The target was a HigA family addiction module antitoxin from Enterococcus.

Target sequence: MANKNGYDIEMSYVVAPGETLKEVAEELGLSHKDLAERLGITPKTISKIVNGTAPITPETALKLERVLGISSNFWNQLELNYRENLTEARVLQGTYSK

Starting antibody Fv, numbered sequentially along each chain: VH: QVQLQESGPGLVKPSETLSLTCTVSGFSIGSYSNHWVRQAPGKGLEWLGVITIAGDTFYNTPFTSRLTISVDTSKNQFSLKLSSVTAADTAVYYCARSDLSIIDHWGQGTLVTVSS VL: EIVLTQSPDFQSVTPKEKVTITCRASQSVDSYLHWYQQKPDQSPKLLIKHANELESGIPSRFSGSGSGTDFTLTINSLEAEDAATYYCQQHYDYPNTFGQGTKLEIK

Here is the predicted structure of the unmutated complex.
């Protein structure tokens, strides 16, 4: 959705990669505890990724490729896009709030 | 049947390295996370550390400088080395497996005494 | 590190009575809290997984409840064979700490 100057990104369009991970896990029938065990990371880390409070690191992206069969490049690109979109949204908000 | 069995010397001298091996059967060791837990005589359970499916190790804070956990997938075994032991390291040592973020199987335990 | 504090440390109980053991975590462990029973000279035995799920083969007189920081293990009608030490353990974060244990004895 565009807002002022046609570059506005509503915060609802800024989707954390953890939401994608949650959806993929659901389609594969994997619970968060399944993911934690198979990835070799803690349930706390899975929860933070899914909630958007922690990134998918490059190391985690490699583990996701091994466990889910989805390229680590896909996950790394999701993180890059998320960070770029989030930064852009904050710049637009700062411009409006002077 | 999932089984884990600890083995190693029951007596270790102070300042030396305690070394134990856990042999597993009924599962491939590389398909699960594997833990070491100990229990001093008359005391509670103390988590020592884990080697994960990914091969990463995590140790309880007091042991980070002395503890090494490793795996040998060809032998279906994982091991514990605890350096610079003292009498305080006298305990029953258990190996264990986790799945679904639960330790679901335990070895029988082996007593290791640290004594001159 | 997440500290688990059990209460009571020790309890002497009469058969057929209800027993309640609590476990308090220093920070949320969600539902990654498990209960183990340990009899003398034996390995720990899983009783309750993920706060409230009864492990296969465990008598239905055992139950668990709670989430976050406050958890309870209940034995609804104590039997003599239930004399043991009970531990809670969290698997939410490393180190995967245990509570200090609760010893139950039969009067």
């Amino acid at each position: 959705m565009a807002n002022k100057n046609g570059y506005d990104i509503e915060m609802s369009y800024v989707v954390a990669p953890g939401e994608t991970l949650k959806e993929v896990a659901e389609e594969l029938g994997l619970s968060h505890k399944d993911l934690a065990e198979r990835l070799g990371i803690t349930p706390k880390t899975i929860s933070k990724i899914v909630n958007g409070t922690a990134p998918i690191t490059p190391e985690t992206a490699l583990k996701l490729e091994r466990v889910l069969g989805i390229s680590s490049n896909f996950w790394n690109q999701l993180e890059l896009n998320y960070r770029e979109n989030l930064t852009e949204a904050r710049v637009l908000q700062g411009t409006y709030s002077k | 049947q999932v089984q884990l069995q600890e083995s190693g010397p029951g007596l270790v001298k102070p300042s030396e390295t305690l070394s134990l091996t856990c042999t597993v059967s009924g599962f491939s060791i590389g398909s699960y996370s594997n833990h070491w837990v100990r229990q001093a005589p008359g005391k509670g359970l103390e988590w020592l550390g884990v080697i994960t499916i990914a091969g990463d190790t995590f140790y309880n804070t007091p042991f980070t400088s002395r503890l090494t956990i490793s795996v040998d997938t060809s032998k279906n075994q994982f091991s514990l080395k605890l350096s610079s032991v003292t009498a305080a390291d006298t305990a029953v040592y258990y190996c264990a497996r986790s799945d679904l973020s639960i330790i679901d199987h335990w070895g029988q335990g082996t007593l290791v005494t640290v004594s001159s | 590190e997440i500290v688990l504090t059990q209460s009571p440390d020790f309890q002497s109980v009469t058969p057929k009575e209800k027993v309640t053991i609590t476990c308090r975590a220093s920070q949320s462990v969600d539902s990654y809290l498990h209960w183990y029973q340990q009899k003398p000279d034996q390995s720990p035995k899983l009783l309750i997984k993920h706060a409230n799920e009864l492990e296969s083969g465990i008598p239905s007189r055992f139950s668990g409840s709670g989430s976050g920081t406050d958890f309870t293990l209940t034995i609804n009608s104590l039997e003599a064979e239930d004399a043991a030490t009970y531990y809670c353990q969290q698997h939410y974060d490393y180190p995967n700490t245990f509570g200090q244990g609760t010893k139950l004895e039969i009067k």

All structures and effects here were computed by a prediction model, and none was confirmed by experiment.

## Design 1: VH D99E

VH D99E, in CDR-H3, gave a predicted loss against the starting Fv, which remained the template. Both acids only grazed target E37, but their neighbours' contacts changed. VH S33 and the VH S101 backbone each lost a hydrogen bond to E37, and VH I53 left target R38. New hydrogen bonds from the VH L100 backbone to E37 and from VL Q27 to target K44 apparently did not compensate.

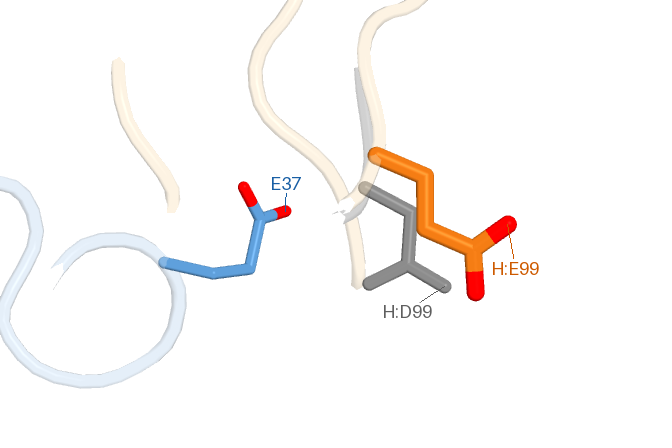
VH D99E beside target E37, with the old side chain in gray, the new one in orange and the target in blue. The close-ups each come from a single predicted structure, whose polar contacts are dashed; the text counts only contacts that most of the models share.

## Design 2: VL Y92Q

The predicted effect of VL Y92Q was strongly negative. This CDR-L3 tyrosine had packed against target P43 and K44 and shared a backbone hydrogen bond with K44. With glutamine, the model could not place the Fv reliably, suggesting that a flexible amide was a poor substitute for the ring.

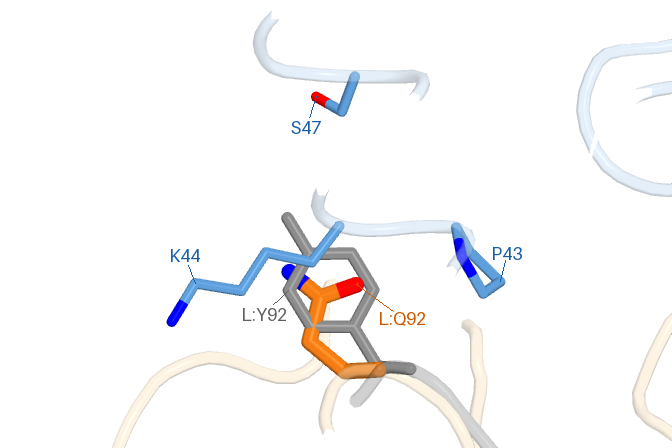
VL Y92Q laid onto the template's pose, with target P43, K44 and S47.

## Design 3: VH S101G

VH S101G made a far poorer predicted binder. The CDR-H3 serine had hydrogen-bonded to target E37 through its backbone, whereas the variant had no dependable binding mode. Glycine retains those backbone atoms, so added loop flexibility was a possible cause.

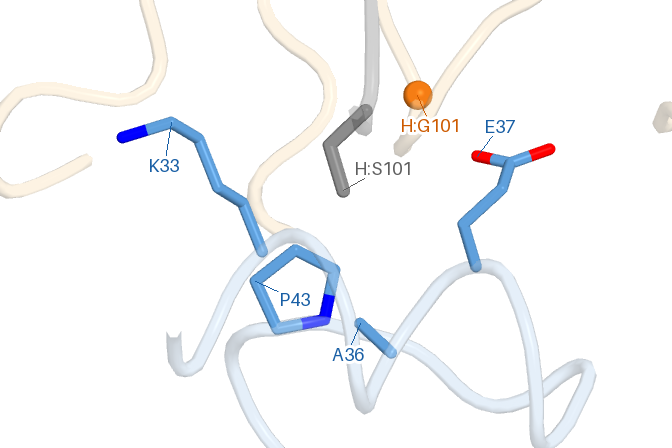
VH S101G overlaid on the template's pose, with target K33, A36, E37 and P43.

## Design 4: VL Y92L

VL Y92L was far inferior by the score. The model settled on no clear complex, so new contacts could not be assigned. Since leucine fared like glutamine, hydrophobicity alone seemed insufficient against target P43 and K44, which may prefer a flat aromatic face.

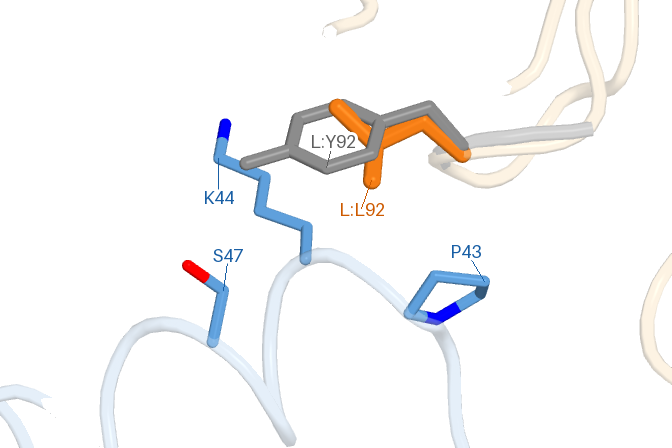
VL Y92L placed on the template's pose, near target P43, K44 and S47.

## Design 5: VL Y32F

VL Y32F, in CDR-L1, brought a predicted loss. Phenylalanine lay against target K33 and P43 just as tyrosine had. The missing hydroxyl appeared to matter, but the contacts did not show why.

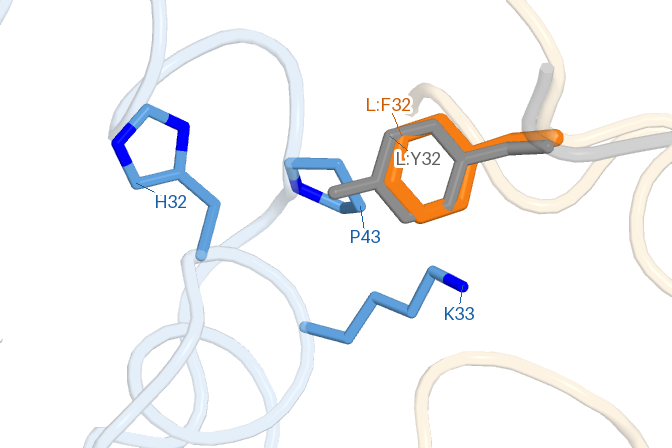
VL Y32F with target H32, K33 and P43.

## Design 6: VH L100S/S101G, VL N96L

Combining VH L100S/S101G with VL N96L produced a large predicted loss. VH L100 had rested on target K33 and D34, VH S101 had bonded to target E37, and VL N96 in CDR-L3 had made no consistent contact. The variant's placement was uncertain. S101G could have accounted for the loss, as in design 3, so the other mutations could not be judged.

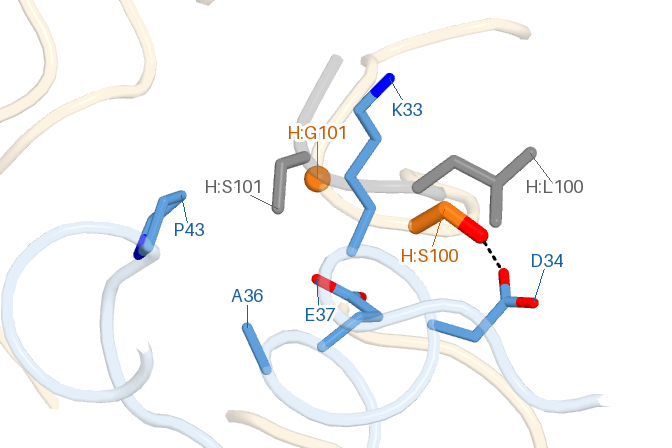
VH L100S/S101G with target K33, D34, A36, E37 and P43.

## Design 7: VL Y92W

VL Y92W gave a predicted gain and became the template. Tryptophan kept the packing on target P43 and K44 and the backbone hydrogen bond to K44, and it also reached target S47. Together with the glutamine and leucine results, this suggested that the patch rewarded a broad aromatic surface, which can cover both a proline ring and the aliphatic part of a lysine.

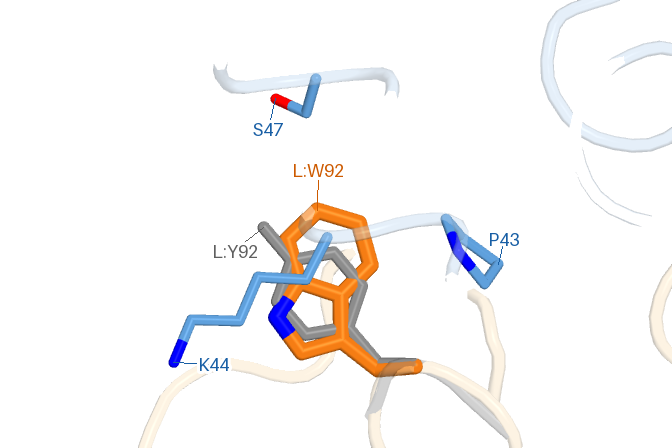
VL Y92W with target P43, K44 and S47.

## Design 8: VL Y94L

With VL Y94L, the Fv was a far poorer predicted binder than the W92 template. Tyrosine and leucine both packed against target T42 from CDR-L3, so the contacts left the loss unexplained. The ring, its hydroxyl or both may have been needed.

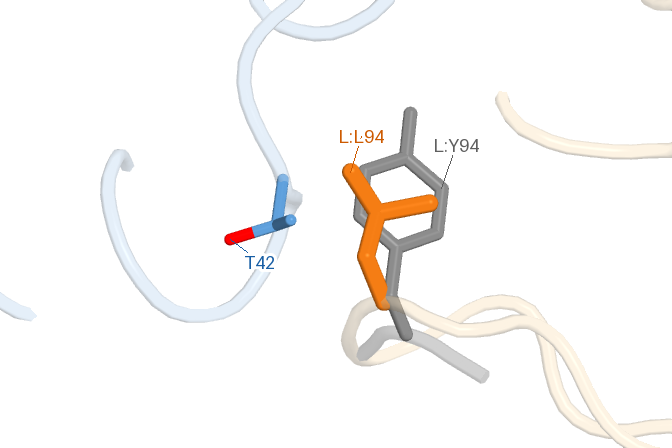
VL Y94L beside target T42.

## Design 9: VL Y32V

VL Y32V had a negative predicted effect. Valine still touched target P43 but no longer reached target K33. VH L100 also lost K33, while VH S101 packed against that lysine and VL S31 hydrogen-bonded to it. A short, branched side chain seemed unable to span both target residues as tyrosine did, although design 5 indicated that reach was not the only requirement.

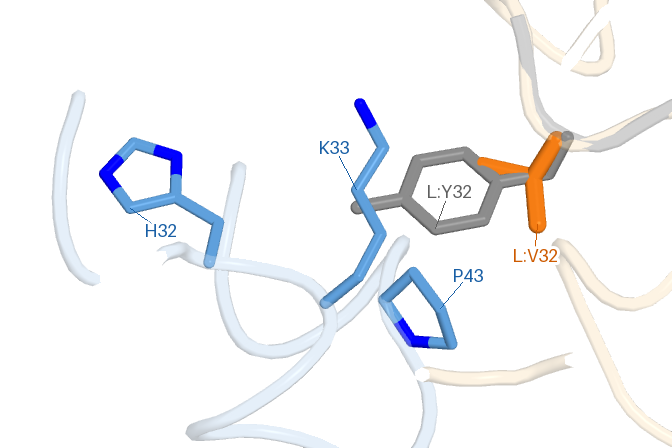
VL Y32V with target H32, K33 and P43.

## Design 10: VL Y32F/W92Y/Y94E

VL Y32F/W92Y/Y94E was far inferior to the template by the score. The replaced residues had together covered target K33, T42, P43, K44 and S47, and no trustworthy complex emerged without them. Y32F had already been unfavorable and W92Y undid a gain, so the share due to Y94E was unknown.

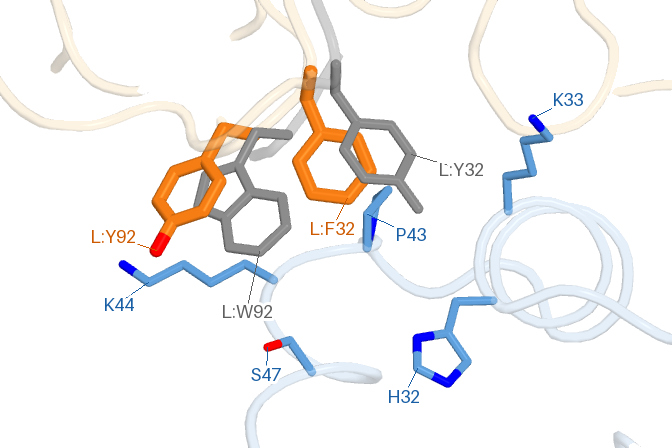
VL Y32F/W92Y laid onto the template's pose, with target H32, K33, P43, K44 and S47.

## Design 11: VH L100S

On its own, VH L100S made a better predicted binder, and it joined VL W92 in the template. Leucine had packed against target K33 and D34. Serine instead hydrogen-bonded to D34, while neighbouring VH S101 took up packing on K33. A small hydroxyl probably suited this charged helix surface better than a hydrocarbon did. The accompanying mutations in design 6 may have masked this benefit.

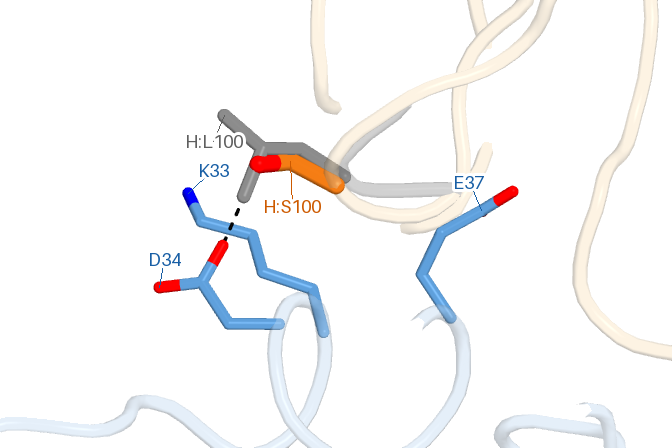
VH L100S with target K33, D34 and E37.

## Design 12: VH S101R

A large predicted loss followed VH S101R. Serine had packed against target K33, bonded to its backbone and held target E37 through a backbone hydrogen bond. The arginine variant could not be positioned with confidence. Its long, charged side chain may have been hard to bury near K33, even with an acid close by.

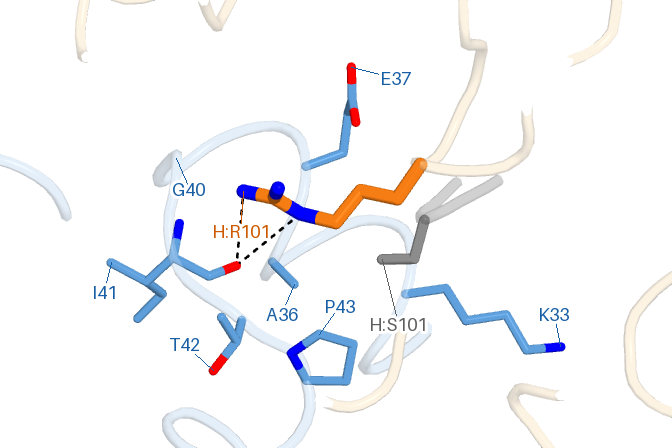
VH S101R with target K33, A36, E37 and G40 through P43.

## Design 13: VL H91F

VL H91F was about neutral by the score and was not carried forward. The CDR-L3 histidine had only brushed target E37 and P43. Phenylalanine packed against P43, but VH S101 lost its packing on target K33, and the two changes may have cancelled.

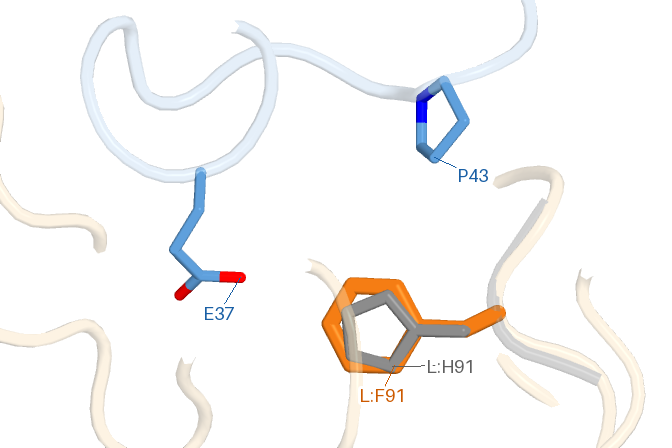
VL H91F with target E37 and P43.

## Design 14: VH A54Q/S101M, VL H91M

The predicted effect of VH A54Q/S101M with VL H91M was positive, and all three entered the template. In CDR-H2, VH A54 had touched only target K63. Glutamine kept that contact, added target L39, and hydrogen-bonded to target R66 and the R38 backbone, fitting an amide's ability to both accept and donate.

VH M101 gave up serine's contacts with target K33 and lay across target A36, E37 and P43, preserving the backbone bond to E37. Being uncharged, it may have fitted where arginine did not. VL M91 made only glancing contact with P43. Elsewhere, VH S33 gained a backbone bond to E37 and VH S100 packed against K33, while VL E53 lost a salt bridge to that lysine. The gain could not be assigned to any single mutation.

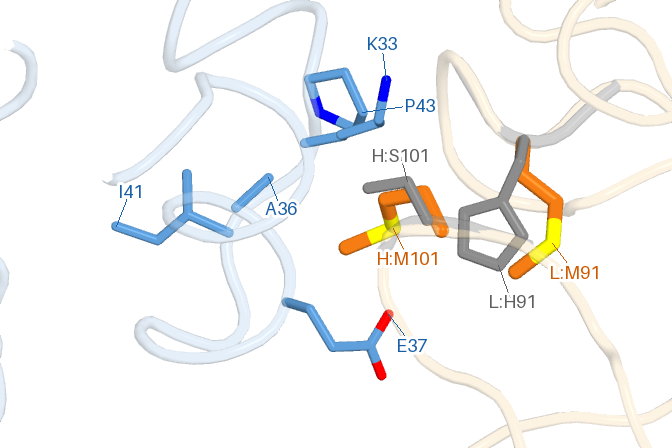
VH S101M and VL H91M with target K33, A36, E37, I41 and P43.

## Design 15: VH S98K/M101Y, VL Y32W

VH S98K/M101Y with VL Y32W yielded a far poorer predicted binder. Lysine lost the hydrogen bond that VH S98 in CDR-H3 had made to target E37. VH S33 also lost its bonds to E37, and the like-charged VH D99 came close to it, although the VH S100 backbone gained a bond there.

VH Y101 kept methionine's packing, added target K33 and bonded to the target backbone at A36, E37 and I41. VL W32 retained tyrosine's contacts with target K33 and P43. Disruption around E37 plausibly outweighed the additions, but none of these mutations was tested alone.

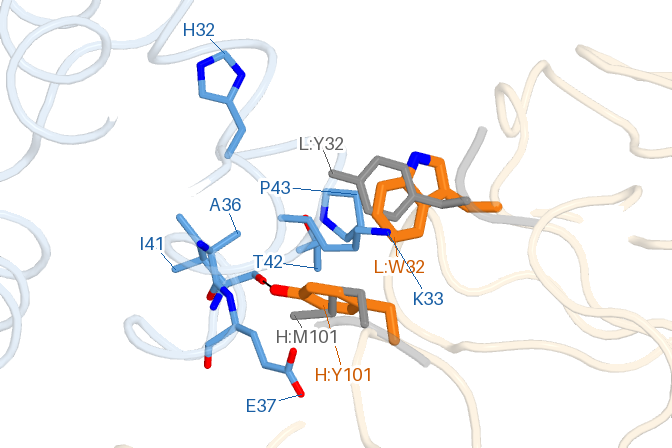
VH M101Y and VL Y32W with target H32, K33, A36, E37, I41, T42 and P43.

## Overall result

Design 14 ranked highest and was a far better predicted binder than the starting Fv. It carried VH A54Q/L100S/S101M and VL H91M/Y92W, and its interface was modelled with confidence.

Final sequence: VH: QVQLQESGPGLVKPSETLSLTCTVSGFSIGSYSNHWVRQAPGKGLEWLGVITIQGDTFYNTPFTSRLTISVDTSKNQFSLKLSSVTAADTAVYYCARSDSMIIDHWGQGTLVTVSS VL: EIVLTQSPDFQSVTPKEKVTITCRASQSVDSYLHWYQQKPDQSPKLLIKHANELESGIPSRFSGSGSGTDFTLTINSLEAEDAATYYCQQMWDYPNTFGQGTKLEIK

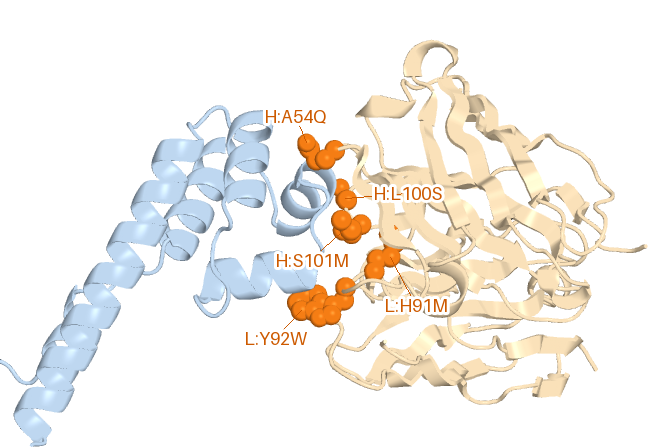
The whole final complex, with the target in pale blue, the binder in pale orange and side chains that differ from the start as orange spheres.

## What the target favored

The predictions favored small polar residues facing the target's acids: VH S33 and S98 hydrogen-bonding to E37, supported by the VH 101 backbone, and VH S100 bonding to D34. Around target T42, P43 and K44 they favored aromatics, with tryptophan at VL 92 and tyrosines at VL 32 and 94. Glutamine at VH 54 and methionines at VH 101 and VL 91 were favored as a set. Salt bridges from VL D93 to target K44 and from VH D56 to target K63 were retained but never probed, and D56 also sat near the like-charged target E59.

The predictions argued against glutamine or leucine at VL 92, the tested replacements for either VL tyrosine, and glycine or arginine at VH 101. They also disfavored the designs with longer charged side chains at VH 98 or 99, both of which disturbed the hydrogen bonds around target E37.